The starting design was a nanobody of 117 residues, modelled against molybdenum cofactor guanylyltransferase from Halobacillus. Its structures and all the binding effects described here were computed, not measured in a laboratory.

Target sequence: MIEPSEVCGAILAGGGSTRMGSDKALLPLGEQTVIERITSELSQCCVRVVINQDQPFPTVDPAIEVVHDIFVNAGPLAGLHAVLNHGSEPFVLVSACDTPFIQKEVFYSMFKEASKETQALVPIYGDRLQPLSGIYSRSLLPVVEQLLQDEQRSMRSLLDQINVQYISDFQSISEDMAGDHFFNMNTQDEYASARTLLRKYL

Starting nanobody: QVQLVESGGGLVQAGDSLRLSCAASGRTFDLVFMGWFRQAPGKERERVASILILANHKDYADSVKGRFTISRDNAKRTLYLQMNTLKPEDTAVYYCAARDDDDNDYWGQGTQVTVSS

This is the structural model for those sequences.
């Protein structure tokens, strides 16, 4: 297993879509913004938390560093690259900025399944790979750089070239908790659903 | 950009076997998911079996585990569903489905499977 002291939590918010008419990471969700909820949960299972974004960062916690892309306009793989290039923790736990109800218990179940030899550990949920909710070794930096230099931009391009540990069984995690953990918020209807779902956590 | 055509349905007796095929054509290199879904009269469509292509991860509904087997041929253009020990409860229209890397969904026309007691 790996331990929280070995893990940097990273929120990929840089290649943002404006489909919701504003930056979804800054949307209010109760007394917090979406990004504040995500950083709060990651801080409970990671030794350090960073936010990857391209635009001006509103400072909400000066202890949380902002990491900018080096490969501009190159998708989520560029965000992973920037985070792997920053800091020294052997592992990075990636979280998207559109999953406001991530659960530290799910991340702990992933840490138990990982080892020091893990290149990537990626969940399977809802008949989908969840690469923006996965663990990545910092040793992947050269592979990620080569992919970006070859103009590959997708997380799937990385996963196709490395040894990936896929997990679909989150031992001791209820279906309700897993469903909340992987809930995506990309549209106004999904934001409305998130506000309803928030009632579980008040 | 992807067309799916199912075949192999029909009327069979309980305990029989059937093999469904789904021929995929068009831009099939971008597919990340393929699966079989079914819809019985008066019921909602449900997933029967699926493959996440990159992970080679197969998943089955509990009601068909041990009886049905999903597979793809080596050319990766045809999806199969081997259905053994068929029950009347398996009676439904069976649909082939796929999803590409851009999150577009594709559906076949469906093929009827009827299992008489």
């Amino acid at each position: 297993m790996i331990e929280p002291s070995e893990v940097c939590g990273a929120i990929l918010a840089g290649g943002g879509s404006t489909r919701m008419g504003s930056d979804k990471a800054l949307l209010p969700l109760g007394e917090q913004t979406v990004i504040e909820r995500i950083t709060s949960e990651l801080s409970q299972c990671c030794v350090r938390v960073v936010i990857n974004q391209d635009q001006p960062f509103p400072t909400v916690d000066p202890a949380i560093e902002v990491v900018h892309d080096i490969f501009v306009n190159a998708g989520p793989l560029a965000g992973l690259h920037a985070v792997l290039n920053h800091g020294s923790e052997p592992f990075v736990l990636v979280s998207a900025c559109d999953t406001p109800f991530i659960q530290k218990e799910v991340f702990y179940s992933m840490f138990k399944e990982a080892s020091k030899e893990t290149q990537a550990l990626v969940p399977i949920y809802g008949d989908r790979l969840q690469p923006l909710s996965g663990i990545y070794s910092r040793s992947l930096l050269p592979v990620v750089e080569q992919l970006l230099q070859d103009e590959q931009r997708s997380m799937r391009s990385l996963l196709d070239q490395i040894n990936v540990q896929y997990i679909s069984d989150f031992q001791s995690i209820s279906e309700d908790m897993a469903g909340d953990h992987f809930f995506n918020m990309n549209t106004q209807d999904e934001y409305a659903s998130a506000r309803t779902l928030l009632r579980k956590y008040l | 950009q992807v067309q799916l055509v199912e075949s192999g349905g029909g009327l069979v007796q309980a305990g029989d076997s059937l093999r469904l095929s789904c021929a995929a054509s068009g831009r099939t290199f971008d597919l990340v998911f393929m699966g079989w879904f079914r819809q019985a009269p008066g019921k909602e469509r449900e997933r029967v079996a699926s493959i996440l292509i990159l992970a080679n991860h197969k998943d089955y509904a509990d009601s068909v585990k041990g009886r049905f087997t999903i597979s793809r041929d080596n050319a990766k253009r045809t999806l199969y569903l081997q259905m053994n020990t068929l029950k009347p409860e398996d009676t439904a229209v069976y649909y082939c489905a796929a999803r590409d890397d851009d999150d577009n969904d594709y559906w076949g026309q469906g093929t009827q499977v009827t299992v008489s007691s």

Residues are numbered sequentially along each chain, not by an antibody scheme. The nanobody sat against a target loop carrying Asp127, Arg128 and Leu129, and also reached Ile124 and Tyr166 on strands and the helical residues Arg156 and Asp160. Its CDR1, CDR2 and CDR3 all made contact, as did framework Arg47. Each mutant was made from the best design so far, called the parent, and compared with it. All edits were to the nanobody.

Changing Phe33 to Glu and Ala55 to Trp greatly weakened the predicted association. In the parent, Phe33 in CDR1 lay against target Asp127, and Ala55 in CDR2 against target Tyr166. The mutant could not be placed reliably, so charge repulsion at the first site and crowding at the second remained only possibilities.

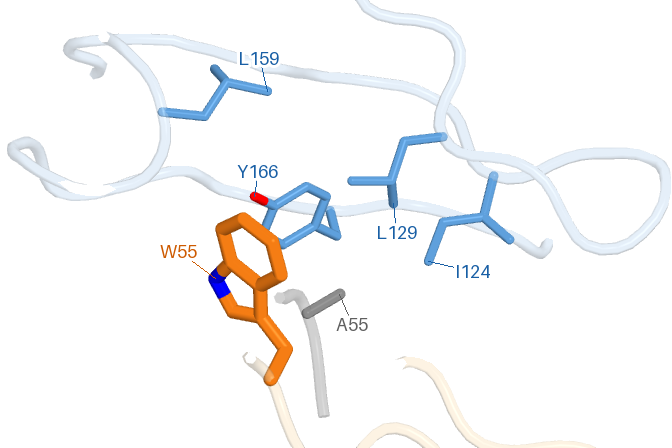
Ala55 to Trp, laid onto the parent's pose near target Ile124, Leu129 and Tyr166, with the old side chain gray, the new one orange and target residues blue. These views use one predicted model apiece and draw its polar contacts as dashes; the text counts only contacts that most of the models share.

The mutant with Phe33 to Tyr and Arg99 to Tyr fell far below the parent in predicted binding. Tyr33 still rested on target Asp127. In CDR3, Tyr99 kept arginine's hydrogen bond to the Asp127 backbone and added one to target Arg128, while binder Leu54 lost touch with target Asp160. These modest changes did not explain so large a decline.

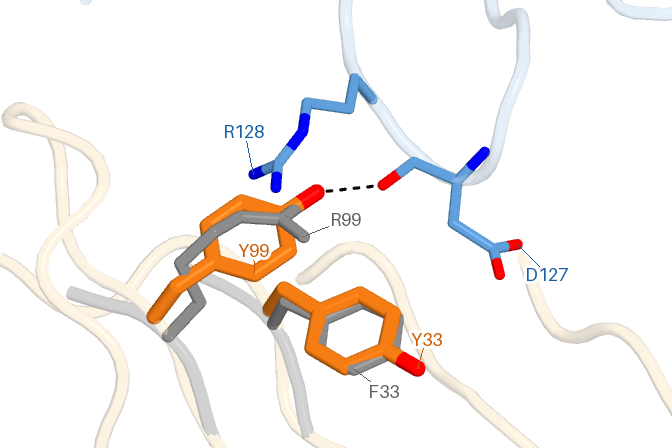
Phe33 to Tyr and Arg99 to Tyr, with target Asp127 and Arg128.

Arg99 to Lys with Asp101 to Tyr produced much weaker computed binding, and no dependable pose emerged. Lysine kept the charge but lacked arginine's broad hydrogen-bonding group, and tyrosine could not replace the salt bridge from Asp101 to target Arg156. Either loss might have mattered.

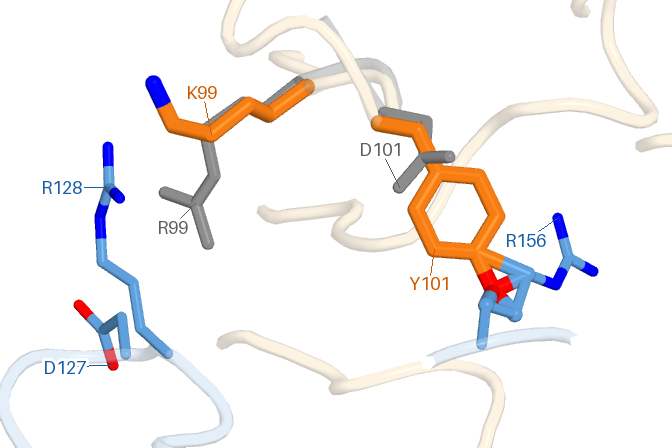
Arg99 to Lys and Asp101 to Tyr, with target Asp127, Arg128 and Arg156.

After Leu31 to Gly and Val32 to Asp, predicted binding improved. Of these CDR1 residues, Leu31 had made no lasting contact and Val32 had only grazed target Arg156. Now the Gly31 backbone hydrogen-bonded to that arginine and Asp32 formed a salt bridge with it. Giving the positive side chain polar partners probably helped, though the edits were not tested apart. This mutant became the parent.

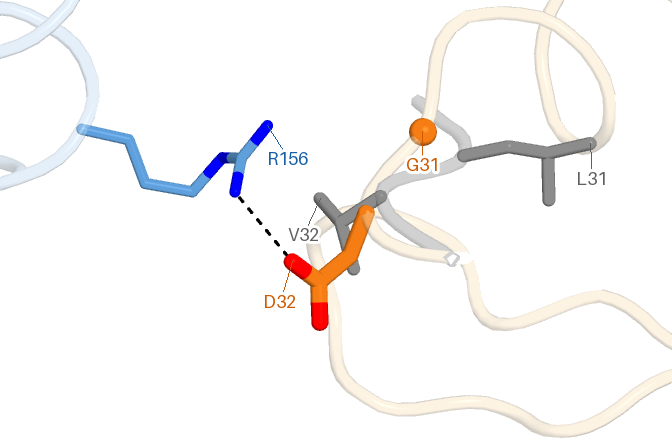
Leu31 to Gly and Val32 to Asp, with target Arg156.

Ala55 to Ser with Asp59 to Arg weakened the modelled association. Ser55 still touched target Tyr166, and Arg59 replaced a like-charge encounter with target Asp127 by a salt bridge. That apparent gain left the result unexplained, although a polar hydroxyl may have suited the aromatic neighbour less well than a plain methyl group.

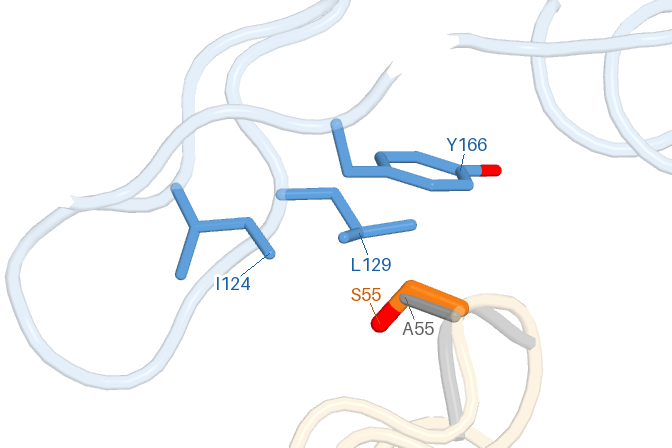
Ala55 to Ser, with target Ile124, Leu129 and Tyr166.

The mutant carrying Phe33 to Trp and Arg99 to Ile was predicted to bind far less well than the parent. Trp33 added a hydrogen bond to target Asp127, and the binder's Asp30 backbone gained one to target Arg156. Ile99, however, gave up the bond to the Asp127 backbone and scarcely reached target Arg128, perhaps outweighing those gains.

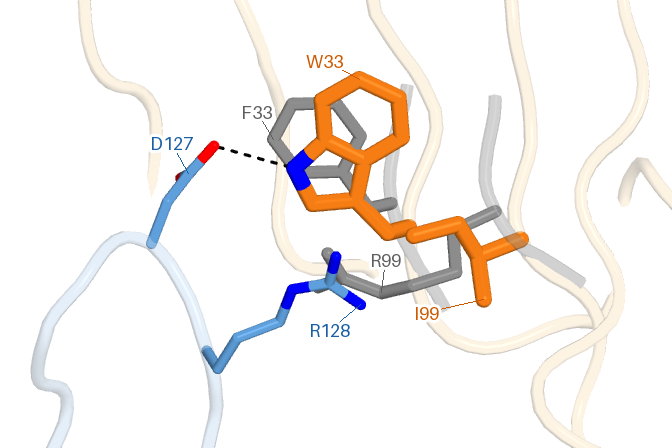
Phe33 to Trp and Arg99 to Ile, with target Asp127 and Arg128.

Phe33 to Lys with Arg99 to Leu gave much weaker predicted binding. Lys33 bonded to both the side chain and backbone of target Asp127, but brought its charge close to target Arg128. Binder Asp32 gained a salt bridge to Arg128, while binder Arg47 lost its bridge to Asp127 and Leu99 made only glancing contact. The new ion pairs apparently could not replace the original arrangement.

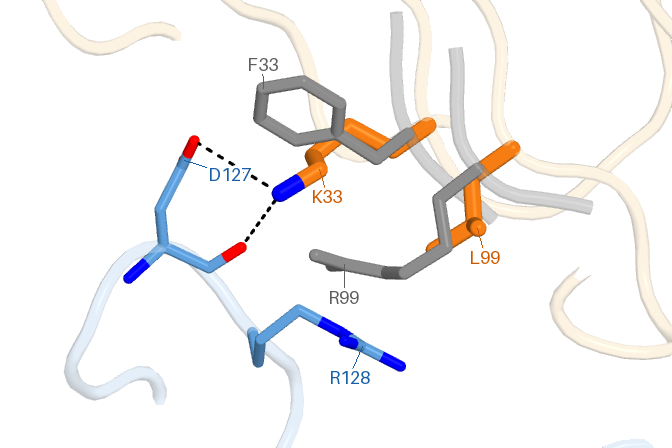
Phe33 to Lys and Arg99 to Leu, with target Asp127 and Arg128.

With Gly31 to Asn and Asp101 to Gly, computed binding was reduced. The backbone hydrogen bond from position 31 and the salt bridge from position 101 both disappeared. Each had engaged target Arg156, which suggested that this arginine rewarded being well surrounded.

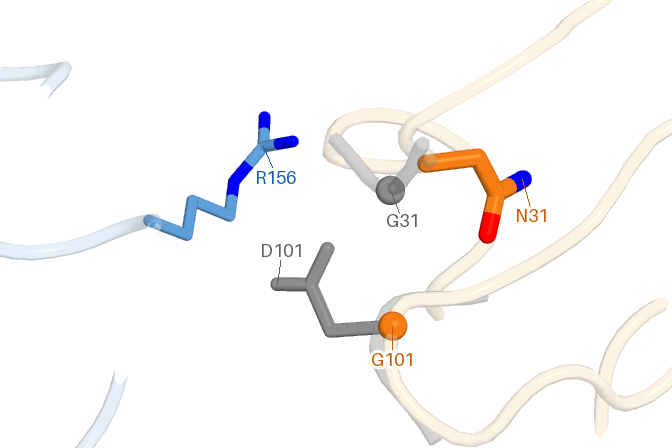
Gly31 to Asn and Asp101 to Gly, with target Arg156.

Asp32 to Glu with Arg99 to Ser sharply weakened the predicted association. The longer Glu32 bridged to both target Arg128 and Arg156, but binder Asp101 lost its own bridge to Arg156. Ser99, probably too short for arginine's role, no longer bonded to the target Asp127 backbone and only brushed Arg128.

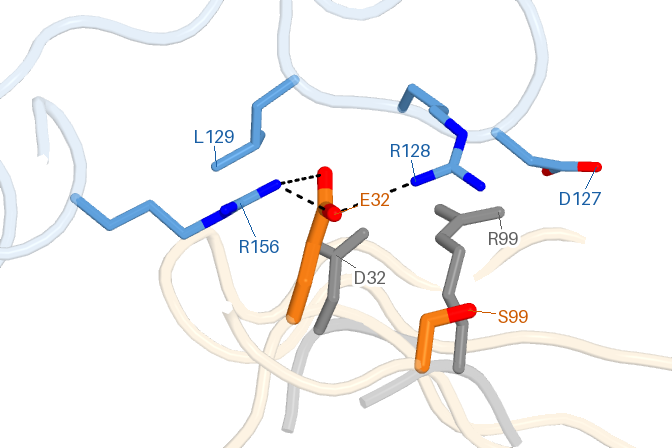
Asp32 to Glu and Arg99 to Ser, with target Asp127, Arg128 and Arg156.

The mutant with Leu52 to Val and Leu54 to Arg outperformed the parent in predicted binding. In CDR2, the smaller Val52 stayed against target Asp127 and Leu129 but withdrew from Ile124 and Arg128. Arg54 kept contact with target Leu129 and Arg156, left Leu159, and formed a salt bridge with Asp160, which leucine had merely touched. Binder Ala55 also settled against target Ile124, and binder Asp32 against Arg156. The new bridge plausibly outweighed the like charge of nearby Arg156, though Val52 may also have contributed. This mutant became the parent.

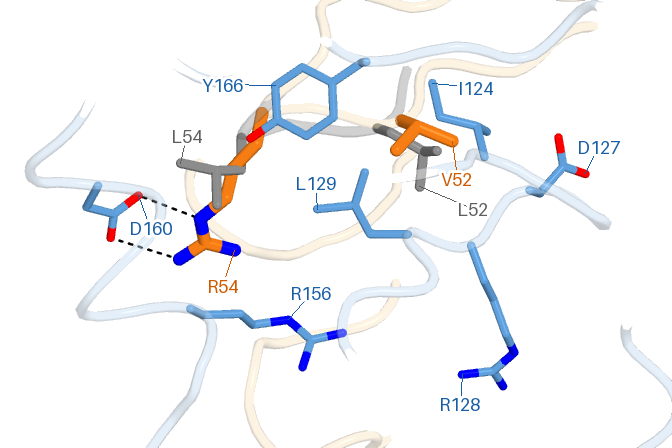
Leu52 to Val and Leu54 to Arg, with target Ile124, Asp127, Leu129, Arg156 and Asp160.

Arg54 to Tyr with Ala55 to Phe led to far weaker modelled binding and no trustworthy pose. Tyrosine could not form the salt bridge to target Asp160, and phenylalanine may have been too large for the space beside target Ile124 and Tyr166.

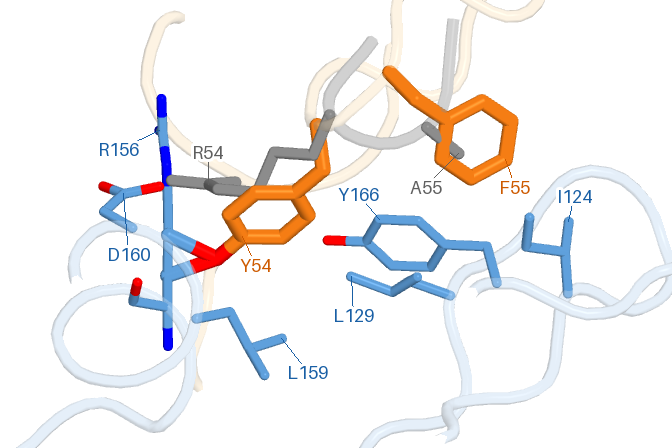
Arg54 to Tyr and Ala55 to Phe, with target Ile124, Asp160 and Tyr166.

Following Arg54 to Pro and Asp101 to Glu, predicted binding declined. Glu101 preserved the salt bridge to target Arg156, but Pro54 touched only that arginine, abandoning target Leu129 and Asp160. Small contacts shifted elsewhere in both directions, leaving the lost reach of position 54 as a likely cause.

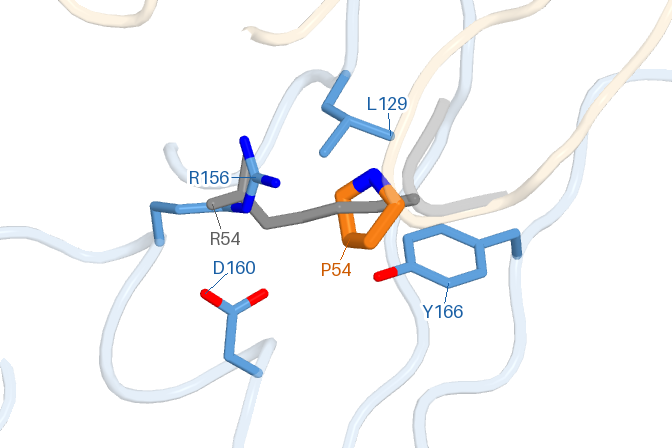
Arg54 to Pro, with target Leu129, Arg156 and Asp160.

Ser50 to Thr with Asp103 to Ile weakened the computed association. Thr50 in CDR2 retained serine's hydrogen bond to target Asp127. In CDR3, uncharged Ile103 gave up the salt bridge to target Arg128, and binder Asp101 also parted from target Arg156. Those lost charge pairs offered the simplest explanation.

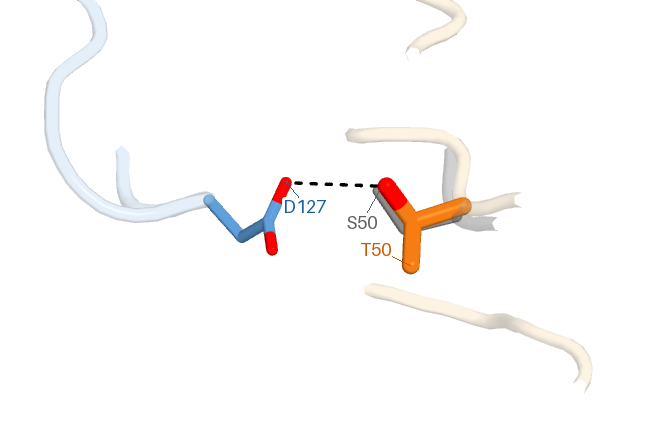
Ser50 to Thr, with target Asp127.

The mutant with Ser50 to Glu and Asp101 to Ser was expected to bind far more poorly than the parent. Glu50 put an acid against target Asp127 in place of a hydrogen bond. Binder Arg47 lost its bridge to that aspartate, although binder Arg99 gained one, and Ser101 no longer held target Arg156. Both edits plausibly spoiled the charge match.

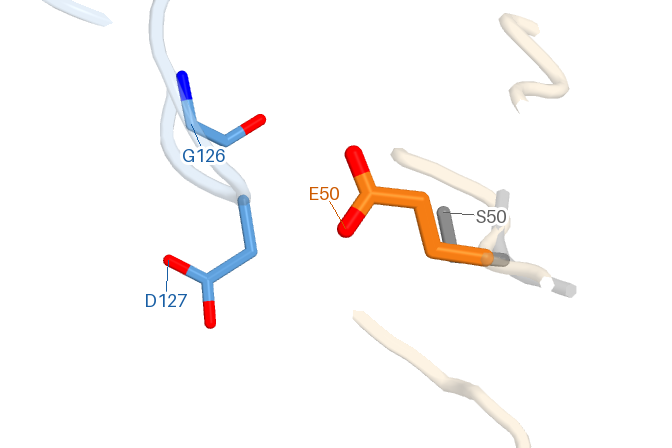
Ser50 to Glu, with target Gly126 and Asp127.

Phe33 to Tyr with Arg54 to Asn yielded much weaker predicted binding. Tyr33 remained against target Asp127, while Asn54 hydrogen-bonded to target Arg156 and Asp160 instead of forming a salt bridge. The contacts hardly accounted for the size of the loss, but Tyr33 had now appeared in two poor mutants, hinting that its hydroxyl was unwelcome.

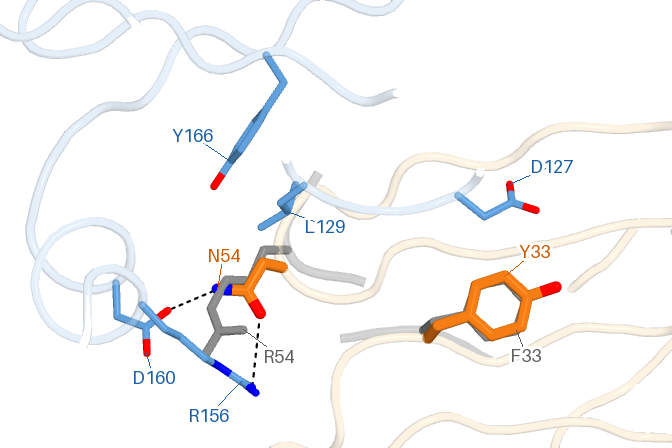
Phe33 to Tyr and Arg54 to Asn, with target Asp127, Arg156 and Asp160.

After Ser50 to Leu and Asp103 to Tyr, modelled binding dropped steeply, and the mutant's position was uncertain. Leucine had no hydroxyl to offer target Asp127, and tyrosine no charge for target Arg128, so both edits may have loosened the hold on this loop.

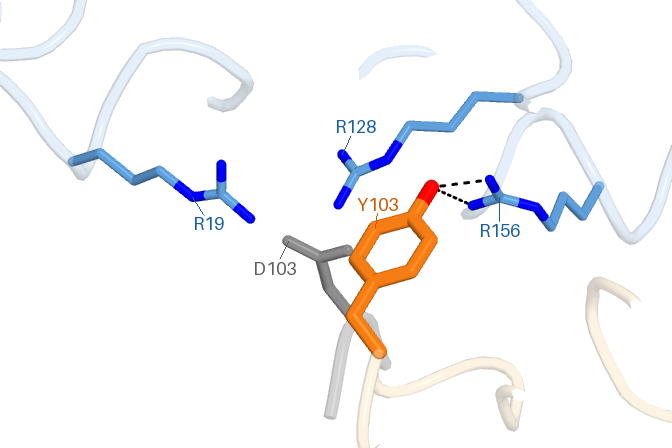
Asp103 to Tyr, with target Arg19, Arg128 and Arg156.

Arg54 to Ala with Ala55 to Pro greatly weakened the predicted association. Pro55 kept the contacts with target Ile124 and Tyr166, but Ala54 only skimmed Leu129 and no longer reached Asp160. Binder Asp32 also lost its bridge to target Arg156, suggesting that the disturbance spread beyond CDR2.

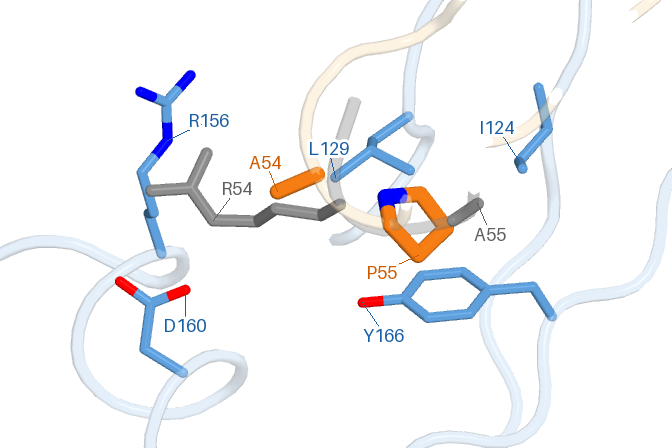
Arg54 to Ala and Ala55 to Pro, with target Ile124, Leu129, Asp160 and Tyr166.

The mutant with Phe33 to Trp and Asp101 to Asn badly underperformed the parent in computed binding. Asn101 exchanged the salt bridge to target Arg156 for a backbone hydrogen bond. Trp33 still lay on target Asp127, but binder Arg99 lost its bond to that residue's backbone, possibly displaced by the larger ring.

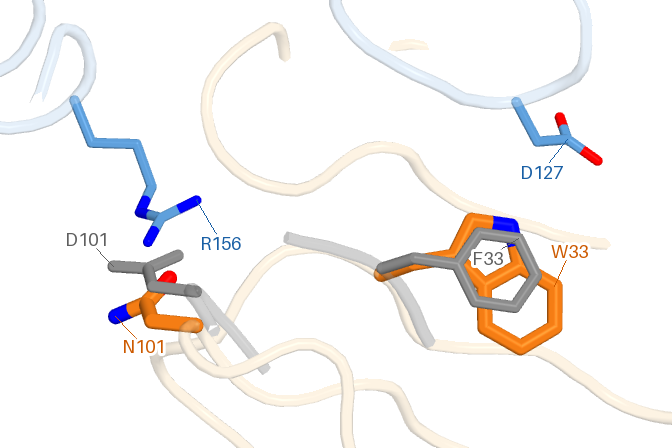
Phe33 to Trp and Asp101 to Asn, with target Asp127 and Arg156.

The best design overall carried Leu31 to Gly, Val32 to Asp, Leu52 to Val and Leu54 to Arg. It was predicted to bind better than the starting design, and its interface was modelled with confidence.

Final nanobody: QVQLVESGGGLVQAGDSLRLSCAASGRTFDGDFMGWFRQAPGKERERVASIVIRANHKDYADSVKGRFTISRDNAKRTLYLQMNTLKPEDTAVYYCAARDDDDNDYWGQGTQVTVSS

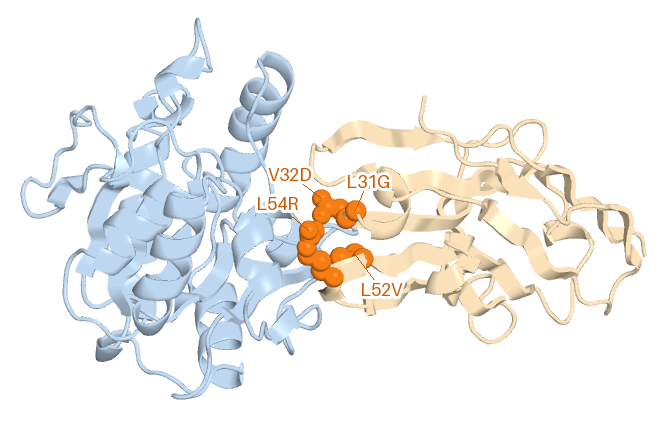
The final complex, with the target pale blue, the nanobody pale orange and the side chains that differ from the start as orange spheres.

The predictions favored a binder that matched this target's mixed charges, although the paired edits left each position's share uncertain. Target Asp127 was best held by binder Phe33, Arg47, a small hydroxyl at position 50, and Arg99 bonding to its backbone. The target's arginines called for acids, with Asp32 and Asp101 facing Arg156 and Asp103 facing Arg128. Target Asp160 suited the long, positive Arg54, while compact Val52 and Ala55, together with His57, covered Leu129, Ile124 and Tyr166. Glycine was favored at position 31, though it kept no steady contact in the final model.

The predictions argued against replacing Phe33 or Arg99, since every mutant that did so fared far worse. They also disfavored bulky residues at positions 50 and 55, an acid at position 50, and removing the charges at positions 54, 101 and 103. An added salt bridge or hydrogen bond did not in itself ensure tighter predicted binding, especially when it came at the expense of existing ones.